Side-chain edits to a minibinder against a Rhodobacterales cupin protein

The target is a Cupin 2 conserved barrel domain-containing protein from Rhodobacterales, and the sequence used may represent a single domain of it. The site combines a largely hydrophobic patch of beta strands with neighbouring loops that carry aromatic and charged side chains. The binder is a helical miniprotein of 64 residues. All structures and effects on binding described here are computed predictions, and none is a measurement.

Target sequence: MDIFKGRKAMKHVRICADANGGSYIAEGSWPLKKGNFTPPSPSGYSVTDTLCATGVLMMHHPAGYRDEWHCAPAPVLGTVLTGAVRIQTSDGDSRVLSPGDQFAAADLTGKGHKMEGVDGTAYDLMLVVLAARPDTPFGGGVK

Starting binder sequence: MSDNFFELSDEKKERMIKEWIFFYLIGQGKDSSDEVVEELAEKVLARLPDGEFFPWVRKFLEKQ

Backbone model:
Amino acid sequence: MDIFKGRKAMKHVRICADANGGSYIAEGSWPLKKGNFTPPSPSGYSVTDTLCATGVLMMHHPAGYRDEWHCAPAPVLGTVLTGAVRIQTSDGDSRVLSPGDQFAAADLTGKGHKMEGVDGTAYDLMLVVLAARPDTPFGGGVK
Amino acid sequence: MSDNFFELSDEKKERMIKEWIFFYLIGQGKDSSDEVVEELAEKVLARLPDGEFFPWVRKFLEKQ
Repeated sequence: MDIFKGRKAMKHVRICADANGGSYIAEGSWPLKKGNFTPPSPSGYSVTDTLCATGVLMMHHPAGYRDEWHCAPAPVLGTVLTGAVRIQTSDGDSRVLSPGDQFAAADLTGKGHKMEGVDGTAYDLMLVVLAARPDTPFGGGVK
Repeated sequence: MSDNFFELSDEKKERMIKEWIFFYLIGQGKDSSDEVVEELAEKVLARLPDGEFFPWVRKFLEKQ
């Protein structure tokens, strides 16, 4: 029985800009809906809405790598592949992400954020750069 | 004023702005080759503002 009540969503760490040039962390969510592609996939899975991307890349950060404060130049989805990374925002908040966790860099203005490996260790990310368009869910336009 | 950017060494400023420009161009669907990134980074670094850096650089790049 397919109970479609929006109970399945994929969550991520969302990095946001506030109206005063600061940044903060919010809980991001990708609502899932019933997937039914014909063919080749049988039914029974759930999908997000499609996102338009303009680039995908993998980044290796060596041990001791230290980020500097910056805002996101484009909306970016990141997935931690290896290691653990700490994200900091200007309001003093932070989050630790482990392999499989996702973040969305949506702080397109302001002071932005910075990242570092937990305990100075190395980490790898897959980055999906989203199109800078108004219909991008979290960062089509500058605030 | 941009936090920390103006306090960075010249090497760190150049590296950061090249990476920032690279991702900006990708998000715009534009040519992000090394030659384009280096040309734009040179222009940005030659025209540093008195105020906040990142709000200014986005506006500067939109005009290029």

In the starting model, the binder's first helix lays Phe22, Phe23 and Ile26 against the target's strands. Trp20 from the same helix, with Phe54 and Arg58 from the third, meets the target loop running from His70 to Pro73. Nearer the binder's N-terminus, Asp3 and Lys12 form salt bridges with target Lys111 and Glu68, respectively. Each round edits the working design, meaning the best design so far, and is compared with it.

Round 1 tests E19Y+Y24V, which is predicted to diminish binding sharply. Both positions lie in the first helix, where Glu19 only grazes target Tyr65 and Tyr24 only grazes target Pro73. The variant has no reliable placement on the target, and such marginal contacts do not explain the loss. Valine's low helix propensity is one possible factor.

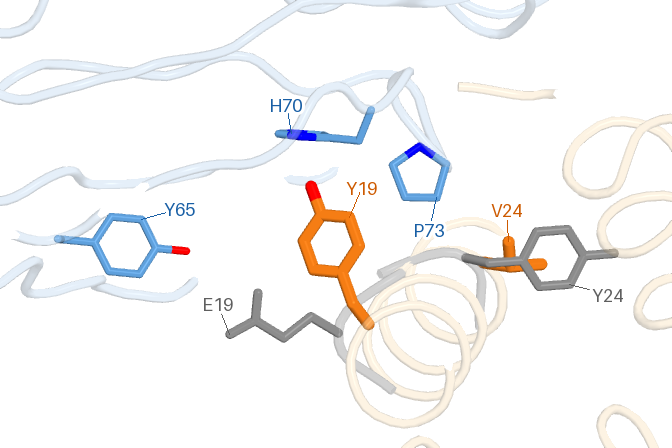
E19Y+Y24V near target Tyr65, His70 and Pro73, with old side chains in gray, new ones in orange and target residues in blue. In every panel, a dashed line is a polar contact in that particular model; only those that persist from model to model count as bonds in the text.

In round 2, M16F+F23L is inferior by the score. Binder position 16 moves its packing from target Glu68 to His70. Phe23 reaches target Leu57, Met59, Pro73, Leu127 and Val129, whereas leucine retains only Leu57 and Pro73. The smaller side chain probably underfills this hydrophobic patch, although M16F may also contribute.

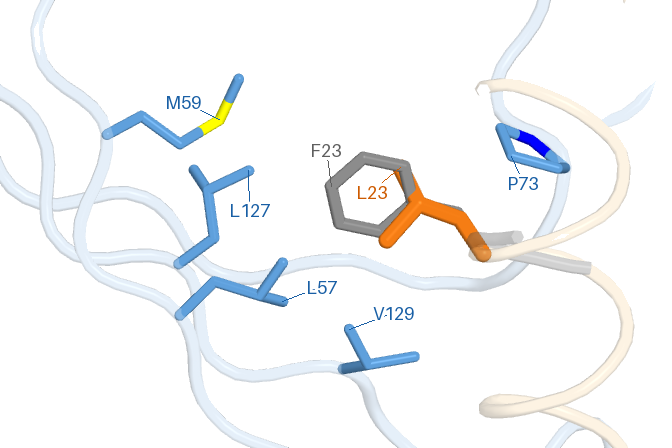
F23L with target Leu57, Met59, Pro73, Leu127 and Val129.

With F23Y+G27S in round 3, the modelled interface deteriorates severely, and no dependable complex emerges. Tyrosine brings a hydroxyl to the nonpolar surroundings of Phe23. Serine adds a side chain where binder Gly27 approaches closely enough for a backbone-to-backbone hydrogen bond with target Ala132. Either edit could obstruct the close fit of the helix.

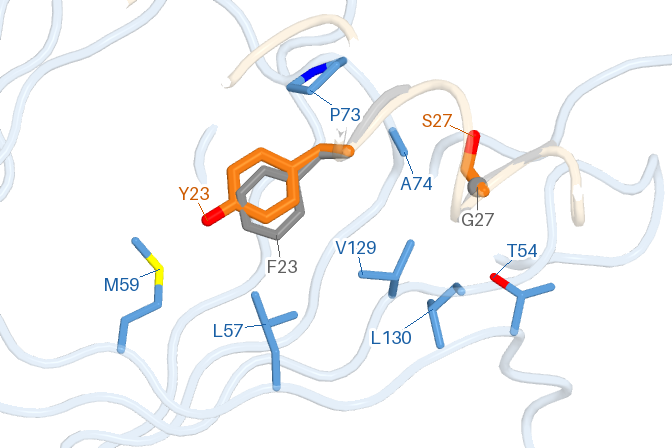
F23Y+G27S with target Thr54, Leu57, Met59, Pro73 and Val129.

Round 4 introduces L8R+F22W, and the predicted effect is strongly negative. Beforehand, Leu8 in the binder's N-terminal loop rests against target Glu68, and Phe22 against target Leu57. Arginine could in principle pair with the glutamate, but the variant's position is too uncertain to show this. The added charge or the bulkier ring may be responsible.

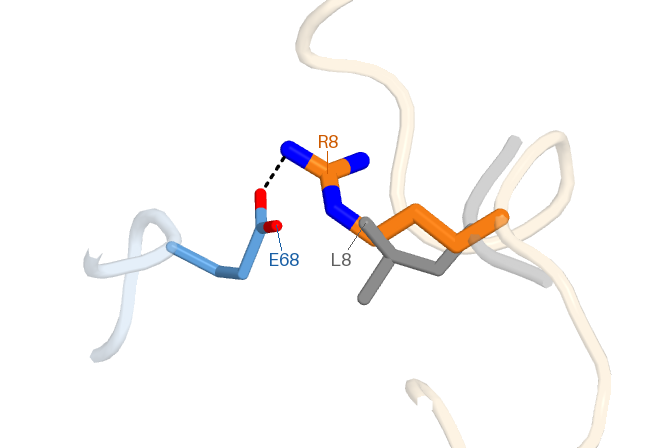
L8R beside target Glu68.

For W20F+F54Y, in round 5, the modelled interface deteriorates. Binder Trp20 hydrogen-bonds to the backbone of target Cys71 and packs against Cys71 and Pro73. Phenylalanine, which lacks the indole NH, keeps only Pro73, and binder Phe23 also loses touch with target Met59. Since Tyr54 preserves the packing of Phe54 on target His70 and Cys71, W20F is the likelier cause.

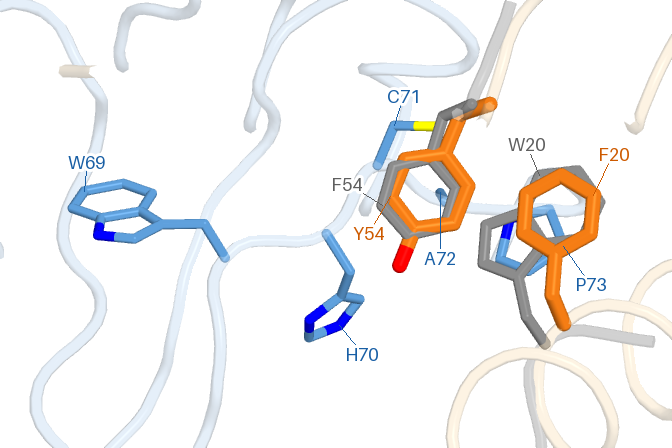
W20F+F54Y along the target loop from Trp69 to Pro73.

The round 6 pair, D3E+F22Y, is predicted to diminish binding. The longer acid at binder position 3 lies against target Trp69 and gives up the salt bridge to Lys111. Tyr22 has no persistent contact in place of the packing on target Leu57, and Phe23 again leaves Met59. The result may reflect the lost charge pair, the lost hydrophobic packing or both.

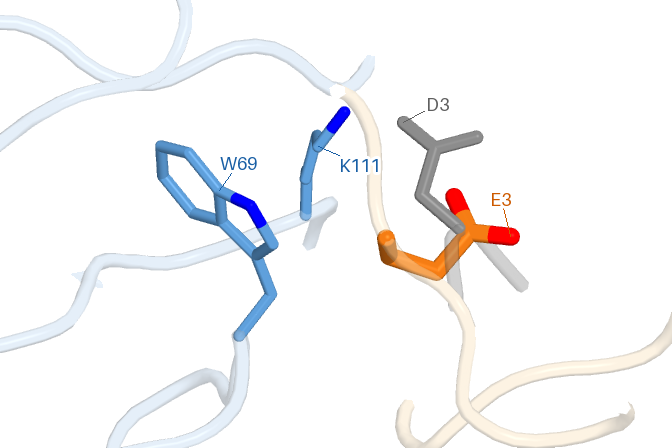
D3E with target Trp69 and Lys111.

Round 7 makes the single edit W20L, which is far inferior by the score. The binder can no longer be placed with confidence. Leucine offers neither a donor for the backbone of target Cys71 nor a flat ring to set against Pro73. Together with round 5, this suggests that both features of tryptophan are useful.

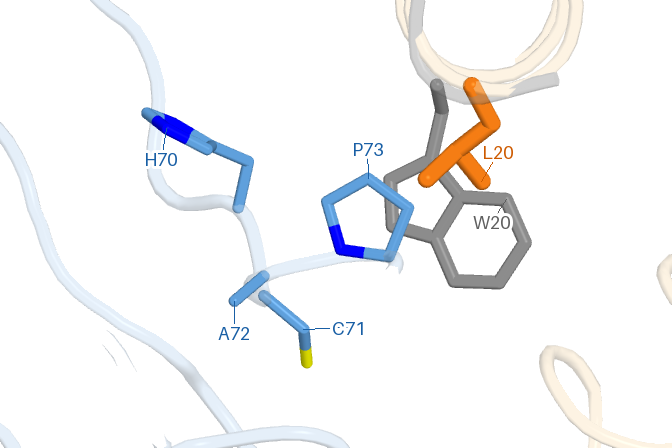
W20L with target His70, Cys71, Ala72 and Pro73.

F23M alone, in round 8, has a large negative predicted effect and yields no trustworthy binding mode. Methionine is hydrophobic, but it is flexible and narrower than phenylalanine. The patch around target Leu57, Pro73, Leu127 and Val129 therefore appears to need a broad, rigid shape as well as nonpolar character.

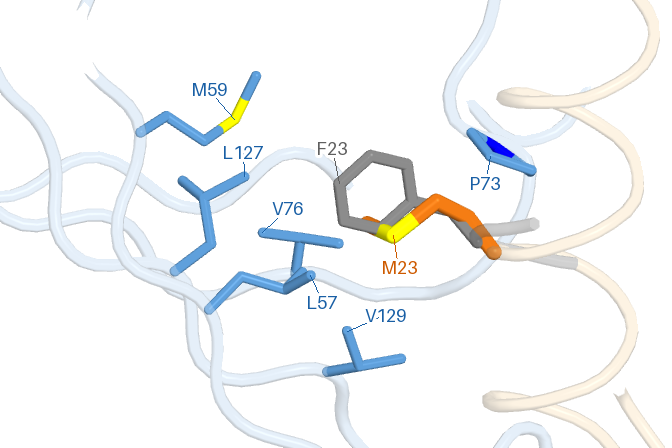
F23M among target Leu57, Met59, Pro73, Leu127 and Val129.

Round 9 applies F54N, and the modelled interface deteriorates greatly. A small polar amide replaces the third-helix ring that covers target His70 and Cys71, and the model finds no convincing arrangement of the two chains. Tyrosine keeps those contacts in round 5, so aromatic bulk probably matters here, perhaps for the binder's own fold too.

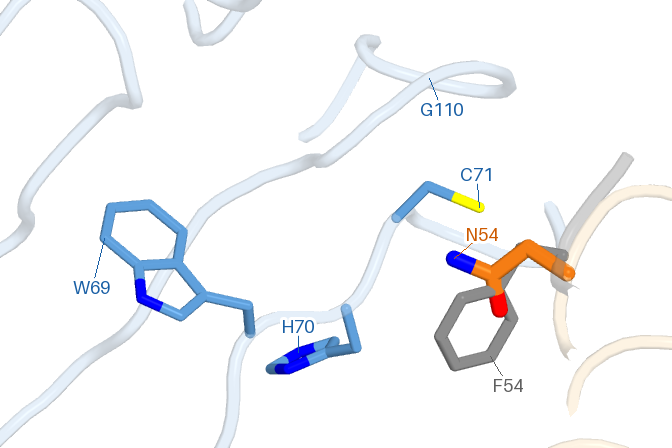
F54N with target Trp69, His70, Cys71 and Gly110.

In round 10, K12M is predicted to boost binding. Binder Lys12 forms a salt bridge with target Glu68, while methionine instead packs against Arg66 and Asp67. Further along the helix, binder Arg15 now packs on target Tyr65 and hydrogen-bonds to the backbone of Arg66, and binder Glu19 hydrogen-bonds to Tyr65. Phe54 loses its contact with target Cys71. A neutral side chain near Arg66 plausibly lets the helix settle against this loop, outweighing an exposed salt bridge. K12M enters the working design.

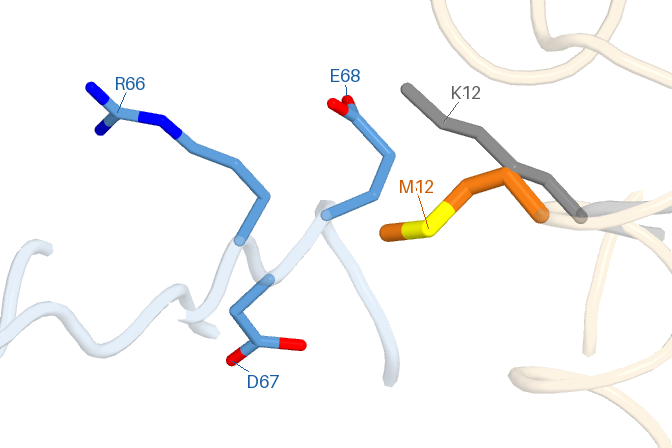
K12M with target Arg66, Asp67 and Glu68.

Round 11 combines N4T+F23M and is inferior by the score. Thr4 hydrogen-bonds to target Glu68, where Asn4 has no stable contact in the working design. Met23 keeps target Leu57, Pro73 and Val129 but misses Leu127. The packing of binder Met12 and the bond from Arg15 to the target Arg66 backbone also disappear. Round 8 points to F23M as the probable liability, although the complex remains defined this time.

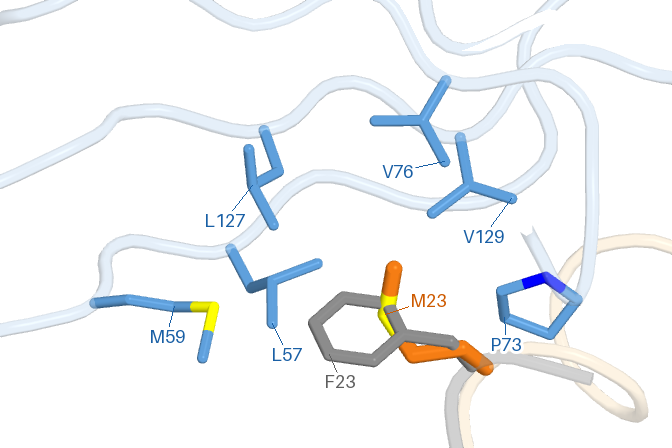
F23M with target Leu57, Pro73, Leu127 and Val129.

F53L, in round 12, leaves predicted binding essentially unchanged. Phe53 in the binder's third helix lies against target Trp69 and His70, and leucine maintains neither contact. That packing seems to contribute little, in contrast to the ring at neighbouring position 54. The edit is not carried forward.

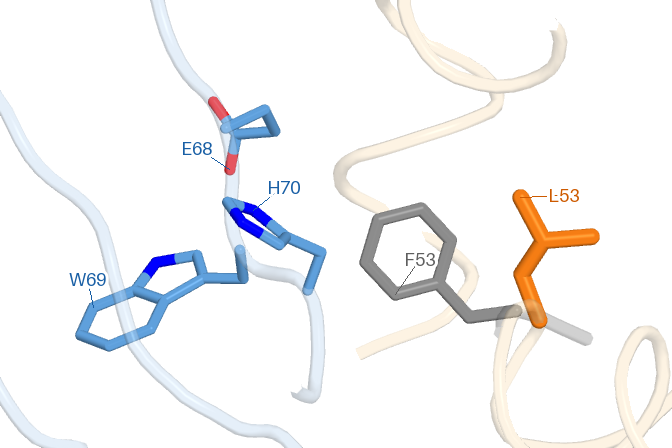
F53L near target Glu68, Trp69 and His70.

Round 13 tests N4Q+Y24M, and predicted binding diminishes steeply. No credible complex is obtained, although binder Asn4 has no lasting target contact and Tyr24 merely brushes target Pro73. The contacts leave this unexplained. Tyr24 is also replaced in round 1, so it may support the binder's structure, but neither round isolates it.

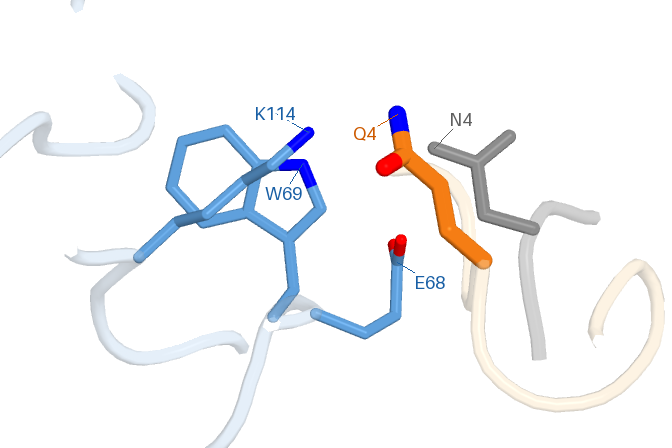
N4Q, with the variant superimposed on the earlier design's pose, near target Glu68, Trp69 and Lys114.

With S9D+A46K in round 14, the modelled interface improves. Ser9, in the loop before the binder's first helix, has no regular partner, whereas Asp9 forms a salt bridge with target Arg66. Position 46 in the second helix makes no steady contact as either alanine or lysine. The new charge pair is the more evident explanation, though an indirect effect of Lys46 is possible. Both edits join the working design.

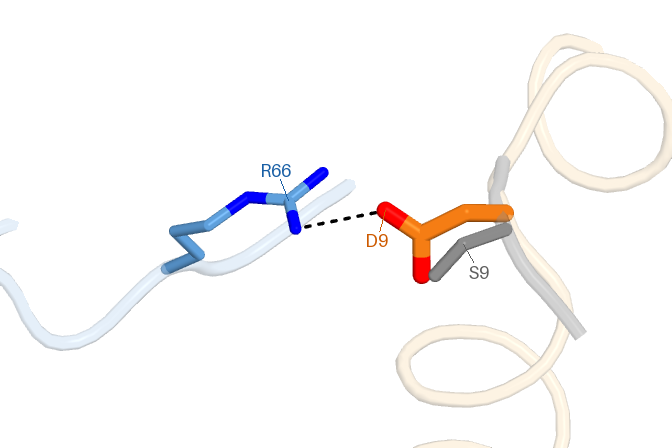
S9D beside target Arg66.

In round 15, F23L+R58L is greatly inferior by the score, and the binder's position becomes uncertain. Binder Arg58 donates hydrogen bonds to the backbone of target Ala72, Pro73 and Leu108, which a leucine side chain cannot do. F23L shrinks the residue that covers the strand patch. The loss exceeds that in round 2, which also includes F23L, consistent with a role for Arg58, although the other residues differ between the two variants.

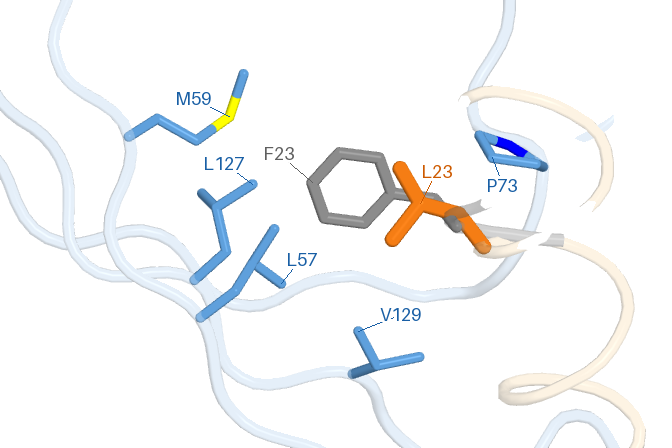
F23L among target Leu57, Met59, Pro73, Leu127 and Val129.

Round 16 introduces D50T+E52Q, and the predicted effect is positive. Both edits remove a negative charge from the loop before the binder's third helix. Position 50 has no sustained target contact before or after. Glu52 packs on target Lys111 and hydrogen-bonds to its backbone, whereas Gln52 bonds to the backbone of Gly21 and packs on Gly21 and Gly110. Binder Pro55 gains contact with target Thr109, while Asn4 loses a hydrogen bond it has by now formed with target Glu68. The amide's ability to donate a hydrogen bond may suit this exposed backbone, but the edits are not tested separately. Both are kept.

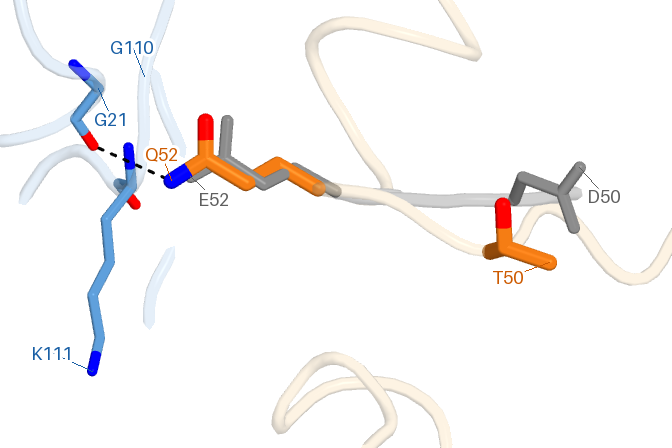
D50T+E52Q with target Gly21, Gly110 and Lys111.

The best design overall carries S9D+K12M+A46K+D50T+E52Q. It is far superior to the starting design by the score, and its interface is predicted with confidence.

Final binder sequence: MSDNFFELDDEMKERMIKEWIFFYLIGQGKDSSDEVVEELAEKVLKRLPTGQFFPWVRKFLEKQ

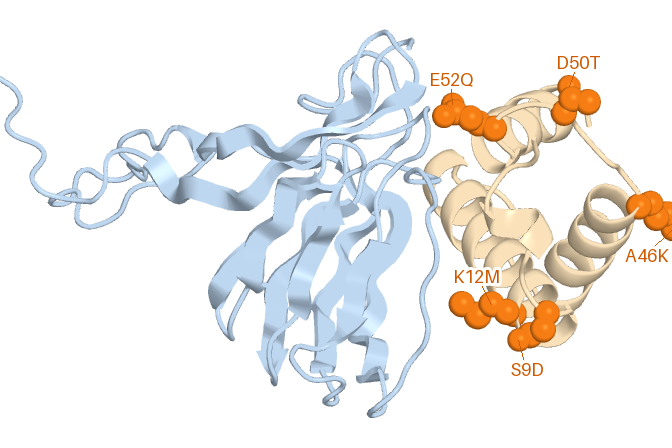
The whole final complex, with the target in pale blue, the binder in pale orange and side chains that differ from the start as orange spheres.

For this target, the predictions favor a binder that keeps its aromatic core. Phenylalanine at position 23 covers the hydrophobic patch at target Leu57, Pro73, Leu127 and Val129. Tryptophan at 20 supplies both a ring and a donor for the target Cys71 backbone, and an aromatic residue at 54 covers target His70. Binder Phe22, Gly27 and Arg58 also appear worth keeping, for nonpolar packing, close approach and bonds to the target backbone, respectively, although they are edited only in pairs. Ile26 packs on target Thr54 and Val129 and is untested.

The predicted gains lie around that core. Methionine at binder position 12 suits the target's Tyr65 to Asp67 segment, where binder Arg15 and Glu19 add hydrogen bonds. With less direct evidence, the predictions also favor aspartate at 9 opposite target Arg66 and a neutral amide at 52 beside target Gly21 and Gly110. They disfavor smaller or more flexible side chains at 20 and 23 and a small polar one at 54, and they suggest caution in replacing Tyr24, despite its minimal contact with the target.